# Shaping an antibody against a DUF5659 domain

A glutamate stands on a helix, with other acids close by and a lysine one turn along. It is the landmark of our site on a DUF5659 domain-containing protein, and our binder is an antibody Fv. Every structure here is modelled, and every verdict on binding reflects how a prediction rates the interface, with nothing measured.

The target sequence: MSRDRLHGDLICTEDGYKTCDLYLAAFFATAGCPIKSTTRDAKKVFFLFENNELIEKLKSDYFLRQAKVDALSYADNIKSLKSLCASIIGSRDSHR

The starting antibody: VH: EVQLVQSGAEVKKPGASVKVSCKASGYNIANHYMYWVRQAPGQGLEWIGEIHPALGRKNFNEKFKSRATLTVDTSTSTAYLELSSLRSEDTAVYYCARDLSLDYWGQGTLVTVSS VL: DIQMTQSPSSLSASVGDRVTITCKASQNINYFLAWFQQKPGKAPKGLIRSATTLVSGVPSRFSGSGSGTDFTLTISSLQPEDFATYYCQQYSGNPTTFGQGTKVEIK

Predicted structure:
């Protein structure tokens, strides 16, 4: 699985389901999959998820437009992850 | 190595309950779905339900929803299926199996329901 | 619910034969299909996951193919230990569902 795909202005990788796609990451979180770690590369924040069967299925559902999620929970997770990204970017910039 | 070891065979009367255990080793039981599947004599496989301890998720086949209880004790690495209000048609081998693709199976627990 | 239909329901074959079993889903399940082998009195054993991925320790004479709605399990050269009942399972949608099984018998 070496097929990285650009999705708008976001970049996804295969490495442990690491993604900078905030909306995909919010979907995983809404499905109950915890973020294992975050990393920063310049102004992008990458979310790492465990590589397992559930994540593989959720990713497929998402990109095939077959994903279903509780709308309010998804919105809350988007807001939460946006806050997290702002904190990570602001924190690292203040150390420079 | 992943292993799922189930409790021994049970004989029950109609109306009773049974609790089948499934002890997991070789992985962290909290981080994976555990599925329960049964097989009546000479029949195919029938899904009962599933549980993911860390995600706090449970799903049940509608047929069993009112009578089945799924739990996991992470401190003993043991999953449990409890089935109440037993009937003769509940006579089957009950299996636990790990993850969506059911990659590892317990050896099975025969539950016989007879008068 | 997603219905899984296996065919044939049984077949007779000889050692060395190529055996093909099919599984048809009532709707698109992408590649979220598994195959199992079950011998009398034993638990099912995983053979294939994700339609084509051989489970660790499974002999290479077993292979899976297909995607979407039509799937095939192939045993390239049947061995004496392969006489068993084979099941498919979809894990794309809830609830997960199984085919009725295909019994492979010695001719």
């Amino acid at each position: 699985m070496s097929r990285d795909r650009l999705h708008g202005d976001l970049i996804c990788t295969e490495d442990g389901y690491k993604t900078c796609d905030l909306y995909l990451a919010a979907f995983f979180a809404t499905a109950g999959c915890p973020i294992k770690s975050t990393t920063r590369d310049a102004k992008k924040v990458f979310f790492l998820f465990e590589n397992n069967e559930l994540i593989e299925k959720l990713k497929s559902d998402y990109f095939l437009r077959q994903a279903k999620v509780d709308a309010l929970s998804y919105a809350d997770n988007i807001k939460s992850l946006k806050s997290l990204c702002a904190s990570i970017i602001g924190s690292r910039d203040s150390h420079r | 190595e992943v292993q799922l070891v189930q409790s021994g065979a049970e004989v029950k009367k109609p109306g009773a309950s049974v609790k089948v255990s499934c002890k997991a080793s070789g992985y962290n039981i909290a981080n994976h779905y555990m599925y329960w599947v049964r097989q009546a004599p000479g029949q195919g496989l029938e899904w009962i339900g599933e549980i993911h301890p860390a995600l706090g998720r449970k799903n049940f086949n509608e047929k069993f929803k009112s009578r089945a209880t799924l739990t996991v004790d992470t401190s003993t690495s043991t999953a449990y299926l409890e089935l109440s209000s037993l009937r003769s048609e509940d006579t089957a081998v009950y299996y636990c199996a790990r993850d969506l693709s059911l990659d590892y199976w317990g050896q099975g627990t025969l539950v016989t329901v007879s008068s | 619910d997603i219905q899984m239909t296996q065919s044939p329901s049984s077949l007779s074959a000889s050692v060395g034969d190529r055996v093909t079993i099919t599984c048809k889903a009532s709707q698109n399940i992408n590649y979220f299909l598994a195959w199992f082998q079950q011998k009398p009195g034993k638990a099912p054993k995983g053979l294939i996951r994700s339609a084509t991925t051989l489970v660790s320790g499974v002999p290479s004479r077993f292979s899976g193919s297909g995607s979407g709605t039509d799937f095939t399990l192939t045993i390239s050269s049947l061995q004496p230990e392969d006489f068993a009942t084979y099941y498919c399972q979809q894990y794309s949608g809830n609830p997960t569902t199984f085919g009725q099984g295909t019994k492979v018998e010695i001719k």

Numbering runs sequentially along each chain, without a standard antibody scheme. Our glutamate is target Glu53. At the start it takes hydrogen bonds from heavy-chain CDR-H3, while the light chain meets target Glu56, Lys57 and Ser60. We compare each mutant with the best design so far, the parent.

## 1. Heavy-chain L100T, light-chain F32Y and S92T

Heavy-chain L100T with light-chain F32Y and S92T comes out behind in the prediction. In the parent, heavy-chain Leu100 lies against target Lys57, light-chain Phe32 covers target Glu56, Lys57 and Ser60, and the backbone of light-chain Ser92 hydrogen-bonds to Lys57. All three swaps disturb the lysine's surroundings, and the mutant has no reliable pose. Losing leucine's nonpolar surface may matter, but we cannot separate the effects.

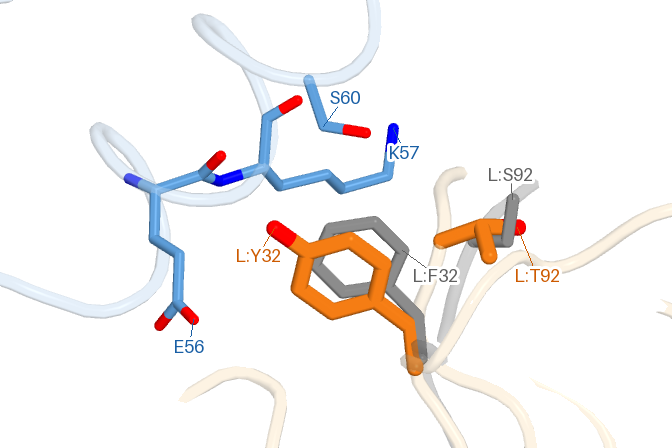
Light-chain F32Y and S92T are overlaid on the parent's pose, with old side chains gray, new ones orange and target Glu56, Lys57 and Ser60 blue. Throughout, dashed lines are the polar contacts of just the one model drawn; the description keeps to bonds found in a majority of the models.

## 2. Heavy-chain K58T and L100A, light-chain N94R

Heavy-chain K58T and L100A, joined by light-chain N94R, score below the parent. The model cannot place this mutant with confidence. Of the replaced residues, only Leu100 has steady target contacts, so it is our natural suspect: alanine offers little to lay against the hydrocarbon stem of target Lys57. The other swaps could still contribute.

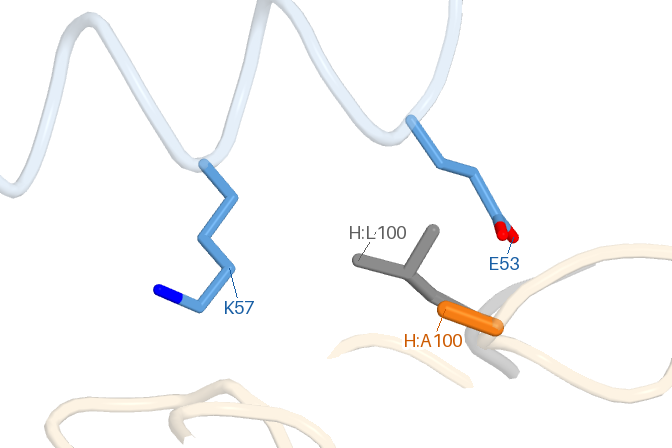
Heavy-chain L100A is superimposed on the parent's pose beside target Glu53 and Lys57.

## 3. Light-chain S92E

On its own, light-chain S92E is predicted to be damaging. You might expect an acid to welcome target Lys57, but the parent's hydrogen bond comes from the backbone of this CDR-L3 residue, and the mutant finds no dependable pose. Perhaps glutamate unsettles the loop, or adds unwelcome charge near an acidic site.

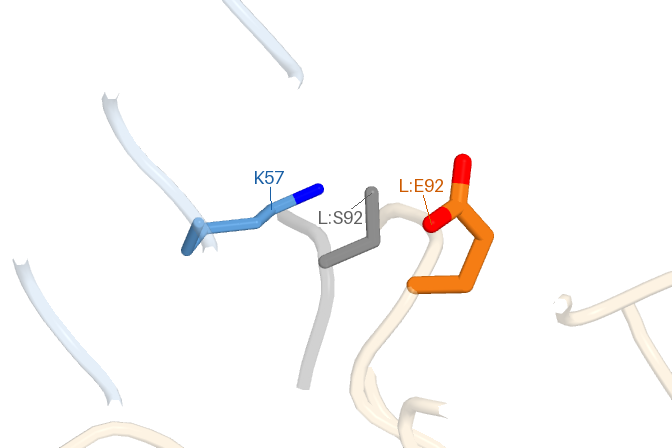
Light-chain S92E is shown with target Lys57.

## 4. Heavy-chain R57N and L100I

Pairing heavy-chain R57N with L100I puts the mutant behind in the prediction. Arg57, in CDR-H2, rests on target Ala31 and hydrogen-bonds to its backbone, a reach that asparagine may lack. Isoleucine keeps position 100 nonpolar but branches closer to the backbone. With the pose now uncertain, either swap could be responsible.

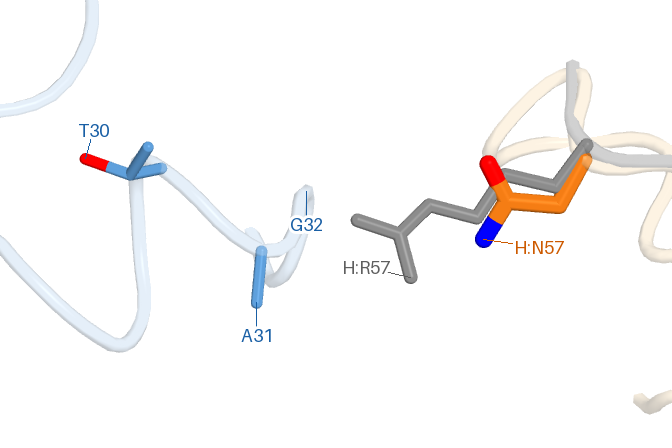
Heavy-chain R57N is set onto the parent's pose near target Thr30, Ala31 and Gly32.

## 5. Heavy-chain S101R

Heavy-chain S101R scores below the parent. Ser101 hydrogen-bonds to target Glu53 through both its backbone and its hydroxyl. Arginine has the complementary charge, yet no convincing pose emerges. A long side chain may simply not fit where serine approaches the acid so closely.

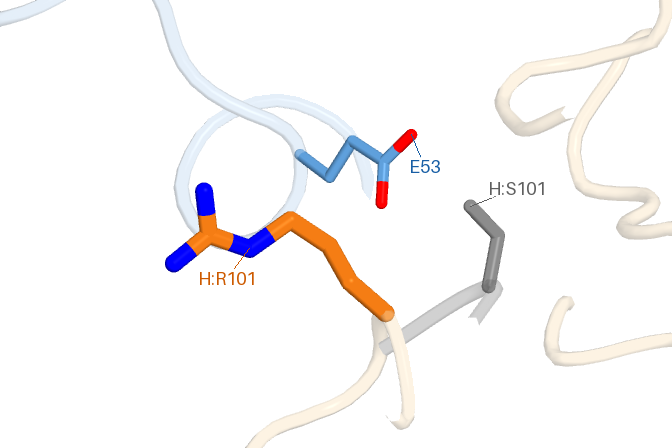
Heavy-chain S101R appears beside target Glu53.

## 6. Light-chain N30L and R49Y

Together, light-chain N30L and R49Y are predicted to be damaging. Asn30, in CDR-L1, hydrogen-bonds to target Ser60, which a leucine side chain cannot do. Framework Arg49 only grazes target Glu53, though tyrosine does remove a positive charge near it. Both losses are plausible causes, and the mutant's placement is too uncertain to tell us more.

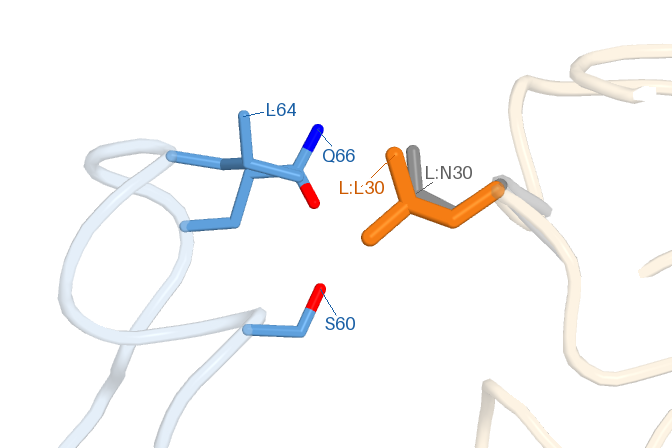
Light-chain N30L is overlaid on the parent's pose near target Ser60, Leu64 and Gln66.

## 7. Light-chain Y31F, F32M and S50R

The light-chain swaps Y31F, F32M and S50R come out behind in the prediction. In the parent, Tyr31 brushes target Glu56 and Ser50 has no steady partner, whereas Phe32 spreads across target Glu56, Lys57 and Ser60. Flexible methionine may be a poor substitute for that flat ring, although we have neither a trustworthy pose nor a single swap to confirm it.

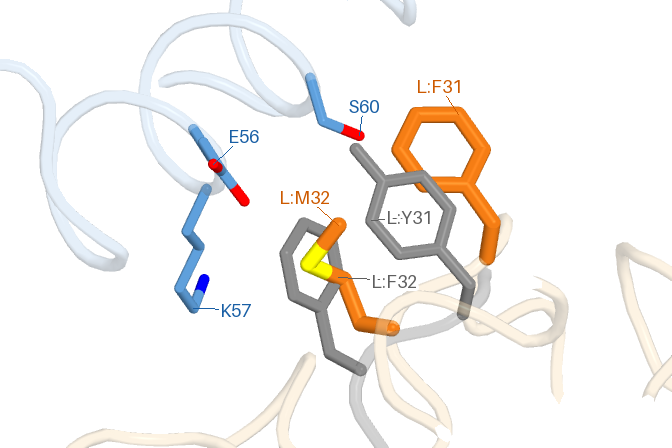
Light-chain F32M and Y31F are shown with target Glu56, Lys57 and Ser60.

## 8. Heavy-chain L55I and S101V

With heavy-chain L55I and S101V, the mutant scores below the parent, so we still hold the starting design. Leu55 sits against target Gly32, and isoleucine alters the shape offered to that loop. Valine removes the hydroxyl that bonds to target Glu53, possibly leaving a charge facing a nonpolar group. The model settles on no clear arrangement.

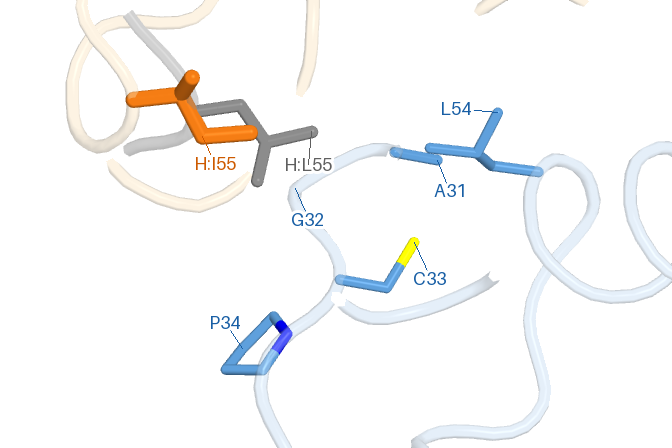
Heavy-chain L55I is placed on the parent's pose near target Ala31, Gly32, Cys33, Pro34 and Leu54.

## 9. Heavy-chain S101N and D103T, light-chain S50R

Heavy-chain S101N and D103T with light-chain S50R come out ahead in the prediction, and this mutant becomes the parent. Where Ser50 in CDR-L2 had no steady contact, Arg50 lies along target Glu53 and Glu56 and forms salt bridges with both. Asn101 rests against Glu53 in place of serine's hydrogen bonds. Position 103 has no steady partner before or after, but sheds a negative charge.

The pose also shifts. Heavy-chain Leu55 and Arg57 let go of target Gly32 and Ala31, while heavy-chain Asn31 meets target Pro34 and heavy-chain His52 hydrogen-bonds to the backbone of Gly32. Better charge matching is a reasonable reading, but the credit is shared. Remember that S50R also appears in mutant 7, in different company.

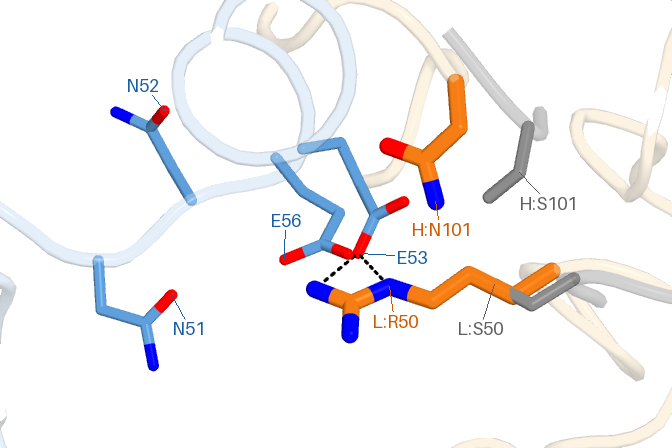
Light-chain S50R and heavy-chain S101N are shown with target Asn51, Asn52, Glu53 and Glu56.

## 10. Light-chain R49I

Light-chain R49I is predicted to be advantageous, and we carry it forward. In the shifted pose, Arg49 has a salt bridge to target Glu53, and isoleucine replaces it with simple packing. Heavy-chain Tyr33 gains contact with target Leu54, while light-chain Arg50 loses its bridge to Glu56 but keeps the one to Glu53. Giving up salt bridges is a surprising way to gain. Adjacent arginines may repel each other in this parent, but the contacts do not settle it.

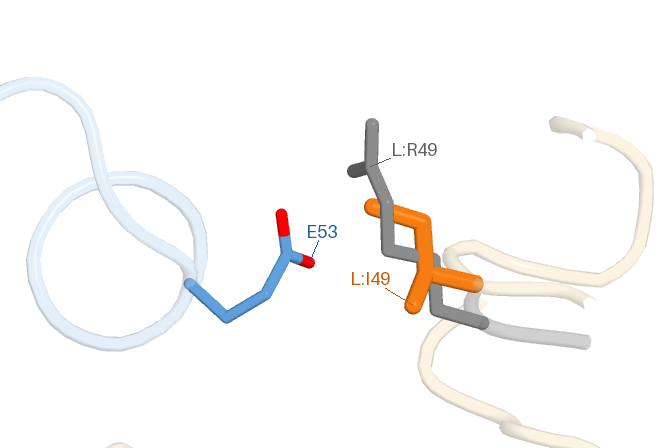
Light-chain R49I is drawn next to target Glu53.

## 11. Heavy-chain N101S, light-chain R50S and S92G

Heavy-chain N101S with light-chain R50S and S92G scores far below the parent and has no credible pose. The reversions remove Asn101's packing on target Glu53 and Arg50's salt bridge to it. With isoleucine at light-chain 49, neither 49 nor 50 now offers a positive charge. Glycine may also loosen the backbone that bonds to target Lys57.

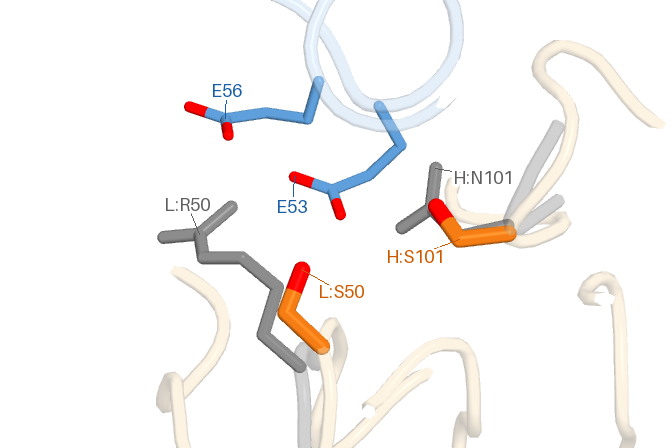
Light-chain R50S and heavy-chain N101S are superimposed on the parent's pose by target Glu53 and Glu56.

## 12. Heavy-chain D99S, light-chain R50S and S92G

Heavy-chain D99S alongside light-chain R50S and S92G is predicted to be severely damaging. Again the pose is unresolved, so keeping heavy-chain Asn101 is no rescue. The lost salt bridge from Arg50 to target Glu53 is a tempting explanation. But S92G is also common to both mutants, and Asp99 could matter despite its faint contact with target Asn52.

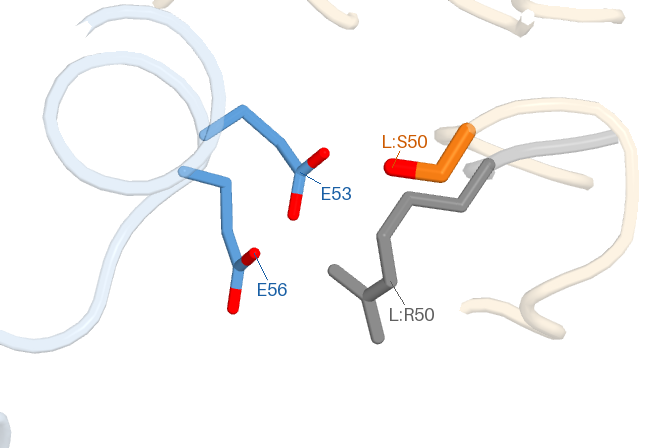
Light-chain R50S is overlaid on the parent's pose with target Glu53 and Glu56.

## 13. Heavy-chain D99T

Heavy-chain D99T alone falls far behind in the prediction. Asp99 only skims target Asn52, yet with threonine the model has no firm placement for the antibody. The contacts do not explain this. Perhaps an acid here supports the shape of CDR-H3, which would also fit the serine in mutant 12.

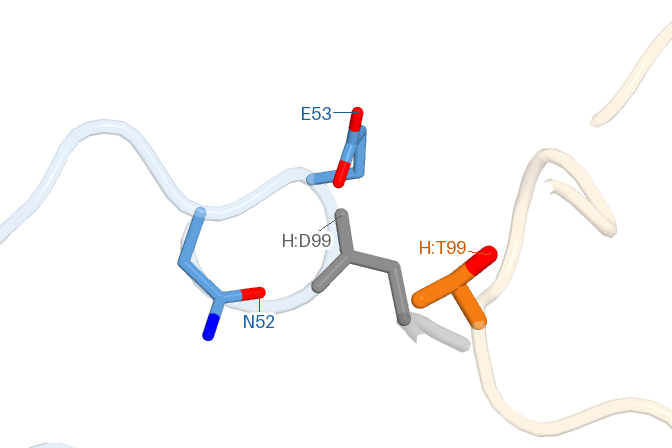
Heavy-chain D99T is shown near target Asn52 and Glu53.

## 14. Heavy-chain D99E, light-chain F32W and T53K

Heavy-chain D99E with light-chain F32W and T53K scores above the parent and takes its place. Trp32 covers target Glu56, Lys57 and Ser60 as phenylalanine did, presumably with more surface. Glu99 keeps the acid, although it comes close to the like charge of target Glu50, and heavy-chain Leu100 loses contact with target Glu53. Light-chain Lys53, like the threonine before it, has no steady partner, but may help through long-range attraction. No swap is isolated here.

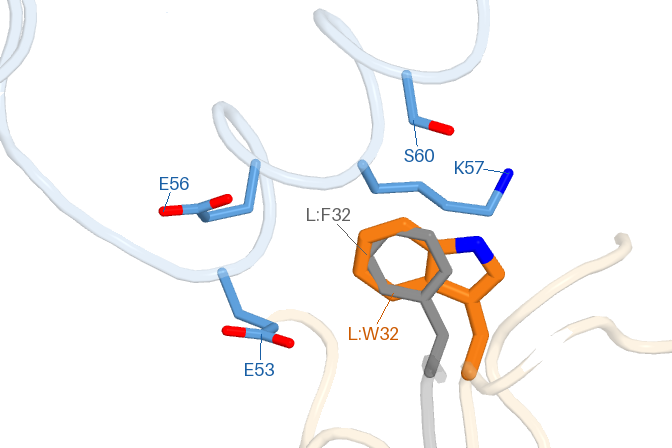
Light-chain F32W is shown with target Glu53, Glu56, Lys57 and Ser60.

## 15. Light-chain I49R and V55E

Light-chain I49R with V55E comes out ahead in the prediction, and we keep both. Ile49 by now hardly reaches target Glu53, and the returning arginine restores a salt bridge. Position 55 has no steady target contact as valine or glutamate. The new acid might balance nearby positive charges on the antibody, letting arginine work better than it did before mutant 10. That remains an inference, since the background has changed too.

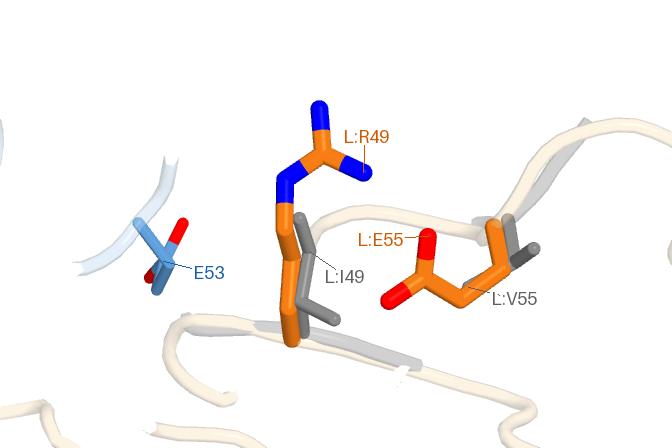
Light-chain I49R and V55E are shown with target Glu53.

## What this target wants

Mutant 15 is our best design, scoring far above the start, with a moderately confident predicted interface. It carries heavy-chain D99E, S101N and D103T, and light-chain F32W, S50R, T53K and V55E.

Its sequence: VH: EVQLVQSGAEVKKPGASVKVSCKASGYNIANHYMYWVRQAPGQGLEWIGEIHPALGRKNFNEKFKSRATLTVDTSTSTAYLELSSLRSEDTAVYYCARELNLTYWGQGTLVTVSS VL: DIQMTQSPSSLSASVGDRVTITCKASQNINYWLAWFQQKPGKAPKGLIRRATKLESGVPSRFSGSGSGTDFTLTISSLQPEDFATYYCQQYSGNPTTFGQGTKVEIK

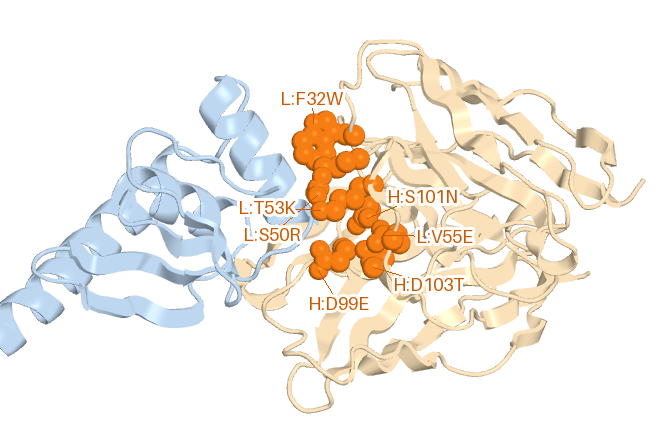
The final complex shows the target in pale blue, the antibody in pale orange and side chains that differ from the start as orange spheres.

The predictions favor surrounding target Glu53 with positive and polar partners: salt bridges from light-chain Arg50 and, depending on context, Arg49, a hydrogen bond from light-chain Tyr91, and packing from heavy-chain Asn101. Nearby, target Glu50 is met by heavy-chain Arg98 and His32.

Along the helix, they favor an aromatic ring at light-chain 32, tryptophan in our best design, and leucine at heavy-chain 100 against target Leu54 and Lys57, with heavy-chain Tyr33 also on Leu54. Light-chain 92 stays serine, its backbone bonded to Lys57. At the edge, heavy-chain His52 and Arg57 hydrogen-bond to the target backbone at Gly32 and Thr30, and heavy-chain Asn31 rests on target Pro34.

Heavy-chain 99 is best left acidic, even though its contacts suggest otherwise. The clearest predicted things to avoid are threonine there, arginine at heavy-chain 101 and glutamate at light-chain 92. Replacing heavy-chain Leu100 or removing light-chain Arg50 also looks risky, though we see those swaps only in combination.